Designing a minibinder against a Xenorhabdus PepSY domain

The chemical problem at this site is to satisfy several kinds of surface at once: exposed strand edges that offer backbone hydrogen bonds, nonpolar and aromatic patches, and a mixture of acidic and basic side chains. The target is a PepSY domain-containing protein from Xenorhabdus, and the binder has 64 residues.

Target sequence: MKLGESENSNDENVLLKVDKKYTSFLFKAINAANDEAKKRNIDIKNHYISFKKAICRESNKELYLVYFYEIEVTSDNWMDLSSGDLKDIEVTMDANTGEIISIYGSR

Starting binder: EVYVYRNDDGKVRIIVEKLKNKNGEPFYLAQVFYKDEDDDDPNRYRRRIVVFFSEEDLEEFLSQ

The two are predicted to dock like this:
Amino acid sequence: MKLGESENSNDENVLLKVDKKYTSFLFKAINAANDEAKKRNIDIKNHYISFKKAICRESNKELYLVYFYEIEVTSDNWMDLSSGDLKDIEVTMDANTGEIISIYGSR
Amino acid sequence: EVYVYRNDDGKVRIIVEKLKNKNGEPFYLAQVFYKDEDDDDPNRYRRRIVVFFSEEDLEEFLSQ
């Protein structure tokens, strides 16, 4: 097995593997989101979680976005969801420092 | 790629990503986060979702 070559094999028994360079970011985001969810009486244990890289257009700052969301938004359902009462939480972090820049809790 | 935009006064944040539907057709998802004037909770935002099917329409939206 070649070092650093992830395409050579897949373990079908692995449900989720988080690259260890993201572990501290994910812990921080989950803890912050859980605290915010408790304030809002939101049960995020039944939410999807996405972890995405983003770029702030004004500062060129690299960001990590961690979303906790109920429903996948698609090109087919976005109008129905646009004004809905969705119980989502989003955490934005600076990718270089790990600082939480913002937490969003939808109403 | 995912991009984050802020308006001039910093009260609106827009998160944009290019996605594909189940048929592989691209679309642009814009999530607009904004603060209600009367809401003093620093972490509570409202969200509006808008989808665009062309880059031109997205760019026009972002230029506002």

Every structure and binding effect here comes from computer modelling rather than measurement. Each variant is made from, and compared with, the current lead, initially the starting binder. Mutated residues always belong to the binder, and the partners they touch belong to the target.

1. Q: Binder E17 forms a salt bridge with target K52, and F27 rests against T74 and S75. Is E17K/F27R a predicted gain, loss or neutral change for binding? A: A large loss. The model cannot place this binder with confidence, so its contacts are unknown. Repulsion between the new lysine and K52 is a plausible cause, though the arginine may contribute.

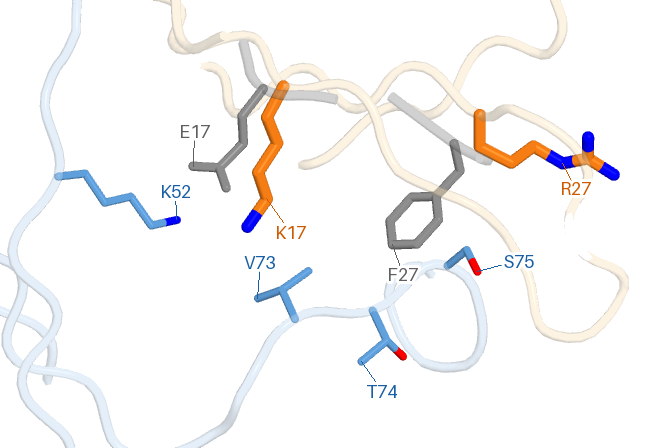
E17K/F27R near target K52, V73, T74 and S75, with old side chains gray, new ones orange and target residues blue. In every panel, a dashed line is a polar contact in that particular model; a bond that most other predictions lack is treated as absent in the text.

2. Q: Binder R6 has a backbone hydrogen bond to E58, F27 touches T74 and S75, and D41 pairs with R40 while lying near the like-charged E36. Would R6Y/F27T/D41Y be a predicted upgrade? A: No, more of a wash, so the lead stays. Y6 keeps the backbone bond and adds C56, T27 hydrogen-bonds to S75, and Y41 leans on R40. Losing both a salt bridge and a repulsion may roughly balance out.

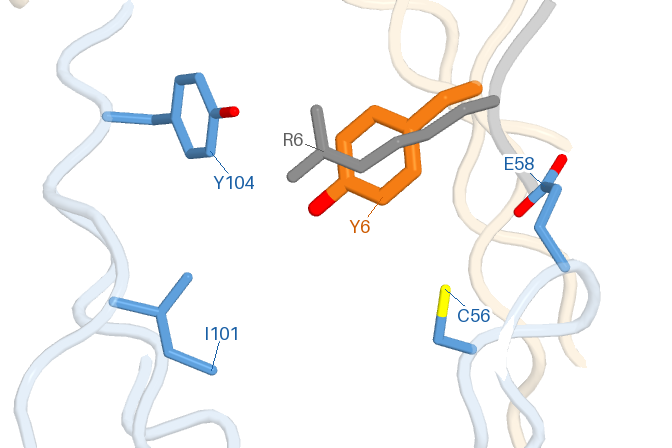
R6Y with target C56, E58, I101 and Y104.

3. Q: Binder R6 bonds to E58 through its backbone, Q31 hydrogen-bonds to Y67, and V50 grazes W78. Is R6P/Q31Y/V50N predicted to bind less or more avidly than the current lead? A: More avidly, and all three mutations carry forward. P6 nestles against C56 and E58, Y31 meets Y67, and N50 stays marginal. Binder K11 and V12 now reach target S102 and T92, while binder R13 releases E90 and T92. Closer nonpolar fit may outweigh the lost polar bonds, but no single mutation can be credited.

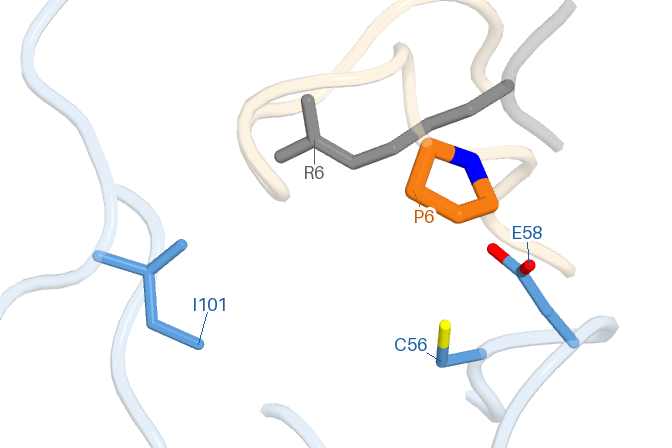
R6P with target C56, E58 and I101.

4. Q: Binder R13 now has no lasting partner, while R47 hydrogen-bonds to Y67 and the L81 backbone, touches L86 and pairs with D88. Does R13A/R47K help or hurt predicted binding? A: It helps, and becomes the current lead. A13 makes no stable contact, while K47 gives up arginine's other partners and forms salt bridges with both D88 and E90. Binder K11 also gains target Y104. Lysine probably suits the acidic pair, although trimming an idle arginine could matter too.

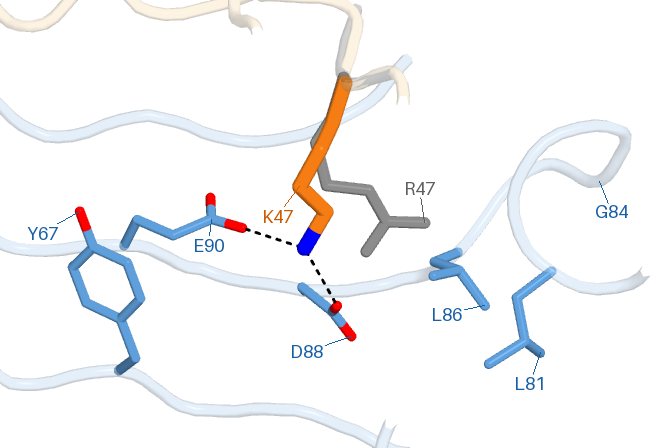
R47K with target Y67, L81, L86, D88 and E90.

5. Q: Binder Y31 now touches V73, and F33 lies against E90 and Y104. Would you label Y31W/F33V a gain, a loss or neutral for predicted binding? A: A loss. W31 reaches both Y67 and V73, but V33 retains only Y104, and binder K11 leaves target S102 and Y104. Valine may be too small to replace the ring, or tryptophan's bulk may disturb the fit.

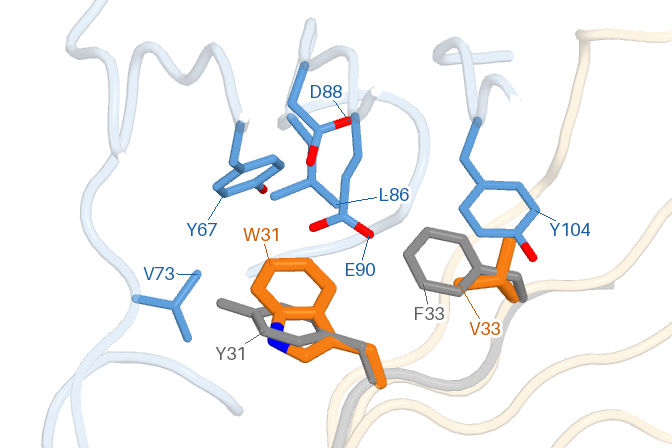
Y31W/F33V with target Y67, V73, E90 and Y104.

6. Q: Binder F33 touches E90 and Y104, while I49 sits among V73, L81 and S82, with a backbone hydrogen bond to S82. Suppose F33I/I49L is swapped in: is that a predicted upgrade? A: No, a steep downgrade. I33 loses E90, L49 loses S82 and its hydrogen bond, and binder K11 and V12 shed contacts. Both replacements are hydrophobic, which suggests that shape matters as well as greasiness.

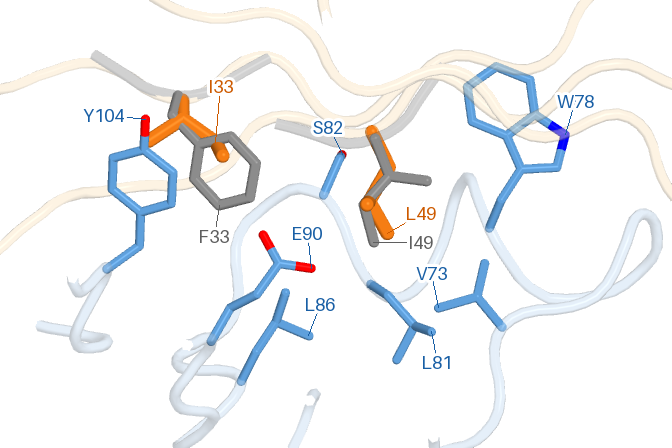
F33I/I49L with target V73, L81, S82, E90 and Y104.

7. Q: Binder I15 contacts L65 and Y67, F27 touches T74 and S75, and V32 has no regular partner. Should I15M/F27Y/V32T bind less or more avidly, according to the model? A: More avidly, and it takes over as the current lead. M15 only brushes L65 and Y67, Y27 keeps S75 alone, and T32 stays uninvolved. Binder Y31 regains target Y67, while binder L29 loosens from V73. These contacts do not readily explain the improvement.

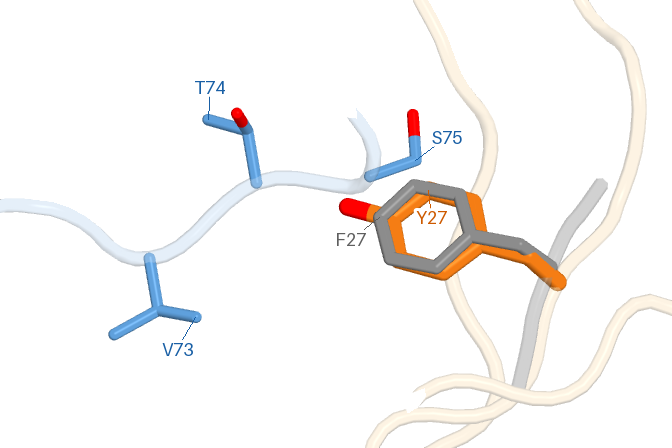
F27Y with target V73, T74 and S75.

8. Q: Binder Y45 lies against Y104 and shares a backbone hydrogen bond with G105, while I49 holds V73, L81 and S82. Is Y45D/I49T expected to help or hurt binding? A: It hurts badly. The binder settles in a different position, D45 has no dependable partner, and T49 keeps only V73. Smaller, more polar side chains probably weaken two nonpolar anchors at once.

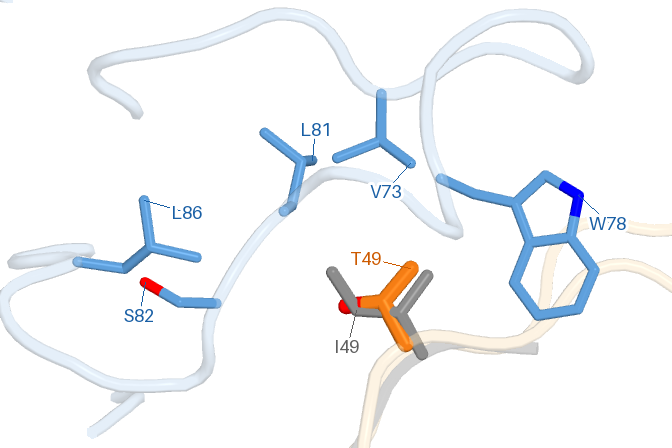
I49T with target V73, W78, L81, S82 and L86.

9. Q: Binder R46 touches R107 despite their like charges, and K47 pairs with D88 and E90. Gain, loss or neutral: what is predicted for R46P/K47E? A: A large loss. The binder moves, P46 disengages, and E47 touches S82 instead of the acids. Glutamate is likely repelled by D88 and E90, and proline, which lacks a backbone NH, may disrupt the binder's strand.

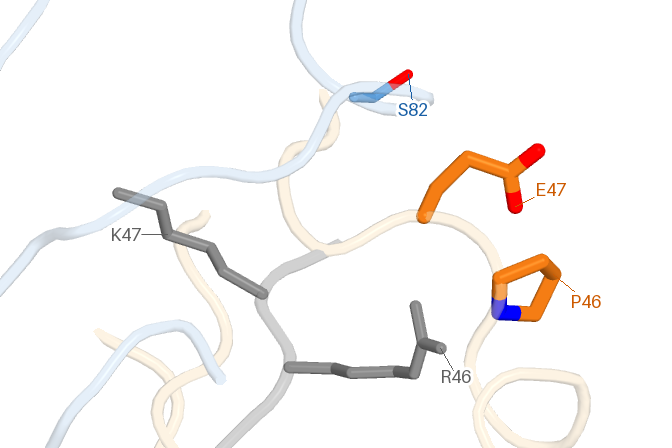
R46P/K47E with target S82, the old binder laid onto the new pose.

10. Q: Binder P6 touches C56 and E58, R44 lies against R40 and R107, and R46 also meets R107. Would swapping in P6E/R44Y/R46K upgrade predicted binding? A: No, it is a downgrade. E6 keeps C56 and hydrogen-bonds to E58 through its backbone, Y44 touches S106 and R107, and K46 loses contact. Binder K11 and V12 also give up contacts. Arginines can stack together despite their charge, so relieving the apparent repulsion may sacrifice useful packing.

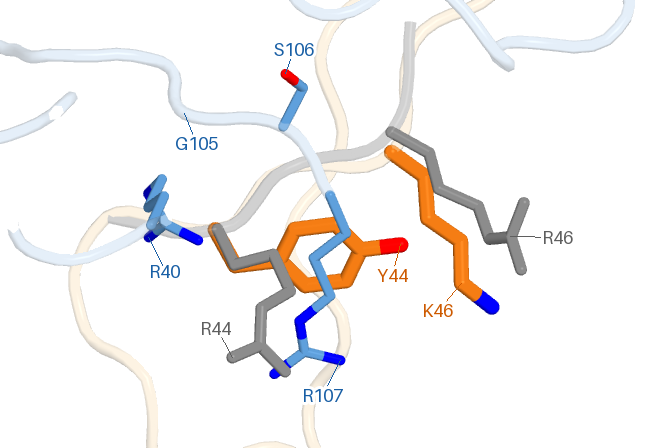
R44Y/R46K with target R40, G105, S106 and R107.

11. Q: Binder K11 rests on S102 and Y104, L29 skims V73, and R44 contacts R40 and R107. Is K11E/L29Y/R44Y modelled to bind less or more avidly? A: Far less avidly, with no reliable binding arrangement to inspect. R44Y still permits a complex in variant 10, so suspicion falls on the charge reversal at 11 or the larger ring at 29, though neither is isolated.

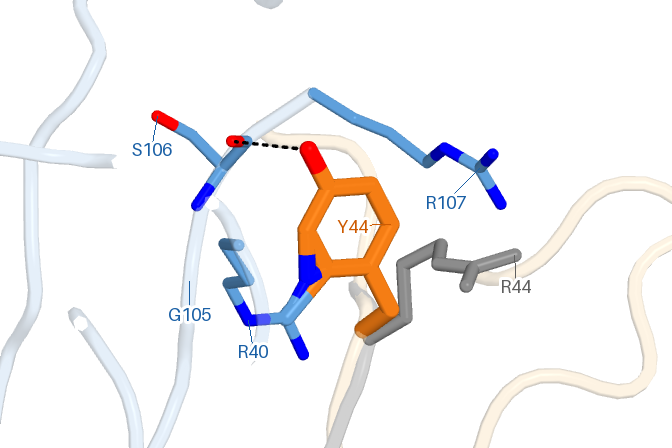
R44Y with target R40, G105, S106 and R107.

12. Q: Binder Y27 touches S75, while L29 and N50 make only glancing contact with V73 and W78, respectively. Does Y27F/L29E/N50Q help or hurt in the prediction? A: It hurts. E29 and Q50 engage V73 and W78 more fully, but F27 loses S75. A charge beside nonpolar V73 may be costly. The missing hydroxyl is a less certain explanation, since F27 reaches S75 in the starting binder.

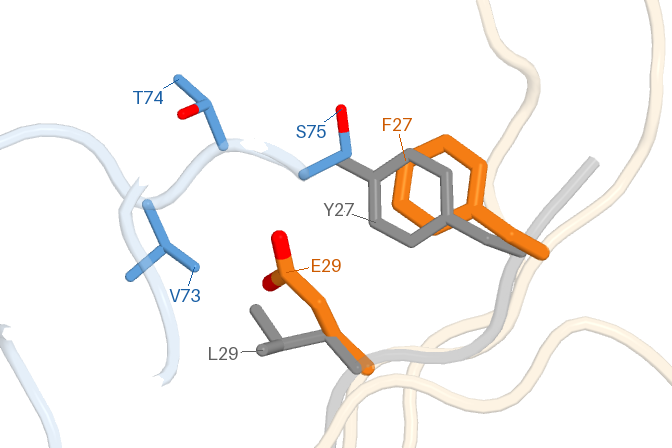
Y27F/L29E with target V73, T74 and S75.

13. Q: Binder Y5 touches R57 and N7 grazes Y104. N43 hydrogen-bonds to E36, contacts I103 and shares a backbone bond with G105. Label the predicted effect of Y5I/N7R/N43D as gain, loss or neutral. A: A large loss. I5 keeps R57, R7 finds no stable partner, and D43 exchanges its whole network for a backbone hydrogen bond to R40. Asparagine's amide can donate a hydrogen bond to E36, whereas aspartate would repel it, a likely contributor.

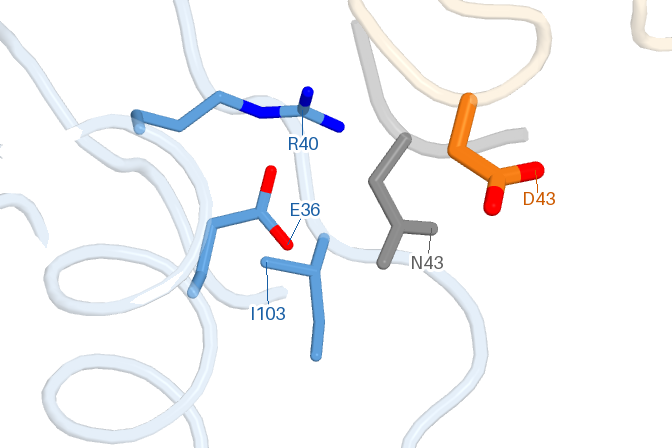
N43D with target E36, R40 and I103.

14. Q: Binder E17 pairs with K52, Y27 touches S75, and Y45 engages Y104 and the G105 backbone. Suppose they become E17R/Y27H/Y45F: does the model see an upgrade? A: No, a downgrade. R17 still touches K52 but now shares its charge, and H27 loses S75. F45 preserves tyrosine's contacts, so the other two mutations are the likelier causes.

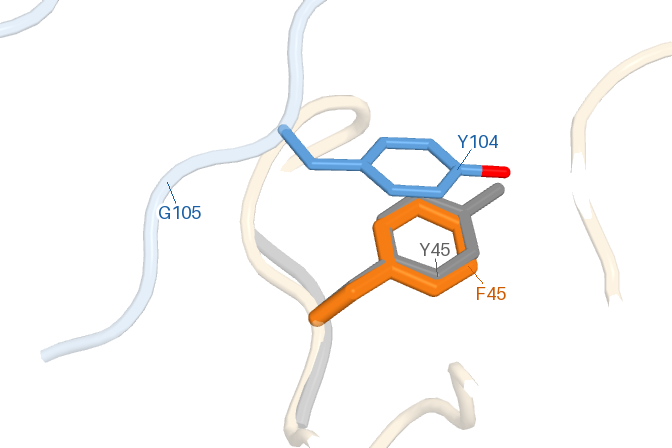
Y45F with target Y104 and G105.

15. Q: Binder M15 brushes L65 and Y67, R46 touches R107, and I49 contacts V73, L81 and S82. Is M15I/R46G/I49P expected to bind less or more avidly than the current lead? A: Much less avidly. In a displaced pose, I15 meets L65 and E90, G46 makes a backbone hydrogen bond to S83, and P49 touches V73 and L86 but loses L81 and S82. Glycine and proline both tend to destabilize strands, so the one carrying them may be distorted.

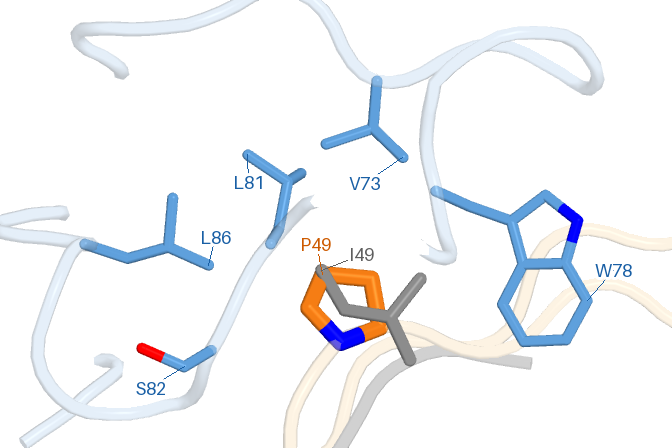
I49P with target V73, W78, L81, S82 and L86.

16. Q: Binder V12 touches T92 and Y104, with a backbone hydrogen bond to the latter. F33 lies against E90 and Y104, and R48 skims S82. Does V12A/F33D/R48M help or hurt modelled binding? A: It hurts greatly. A12 disengages, D33 keeps Y104 but puts negative charge beside E90, and M48 remains marginal. Binder K47 also loses its salt bridge to target D88. Lost packing and charge repulsion probably compound each other.

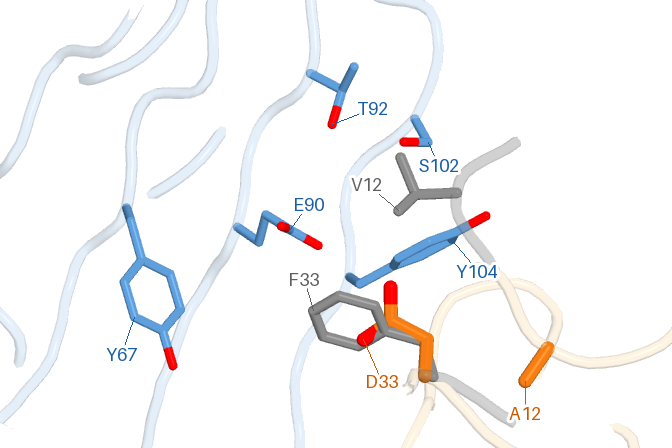
V12A/F33D with target Y67, E90, T92, S102 and Y104.

17. Q: Binder V12 contacts T92 and Y104, E17 pairs with K52, and Y45 engages Y104 and G105. Is V12L/E17K/Y45F a gain, a loss or neutral in predicted binding? A: A large loss. L12 loses valine's contacts and K17 faces the like-charged K52, while F45 keeps its partners and adds a backbone bond to R107. The larger drop than in variant 14 hints that position 12 needs valine's shape, though other mutations differ too.

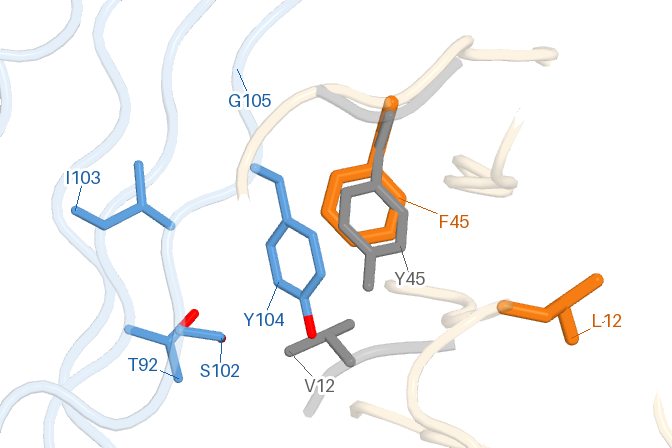
V12L/Y45F with target T92, S102, I103, Y104 and G105.

The best design overall is variant 7, which carries R6P/R13A/I15M/F27Y/Q31Y/V32T/R47K/V50N. Its modelled interface is confident, and it is predicted to bind far better than the starting binder.

Final binder: EVYVYPNDDGKVAIMVEKLKNKNGEPYYLAYTFYKDEDDDDPNRYRKRINVFFSEEDLEEFLSQ

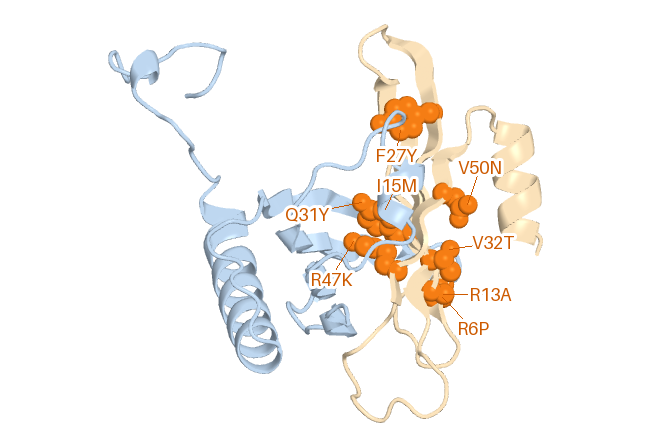
The final complex, with the target pale blue, the binder pale orange and side chains that differ from the start shown as orange spheres.

What does this target want? Because mutations come in groups, each preference is an inference. The predictions favor a binder that engages two stretches of target backbone: binder V2 and V4 pair with target I55 and R57, and binder N43 and Y45 with target G105. Around target Y104, they favor a compact, branched valine at binder position 12 and aromatic rings at 33 and 45. Binder K11 lies there too, and its contacts disappear in many weaker variants. Isoleucine at binder 49 suits target V73, L81 and S82. The lead also places binder P6 against target C56 and E58, Y31 against Y67 and V73, and Y27 against S75.

Among polar groups, the predictions favor an acid at binder 17 facing target K52, a lysine at 47 facing D88 and E90, and a neutral amide at 43 facing E36. They disfavor variants with positive charge at binder 17, acids at 33, 43, 45 or 47, proline or glycine in the strand spanning 46 to 49, and even conservative swaps at 12 and 49. Like charges need not always be removed: every variant replacing binder R44 or R46, both beside target R107, is predicted to bind worse.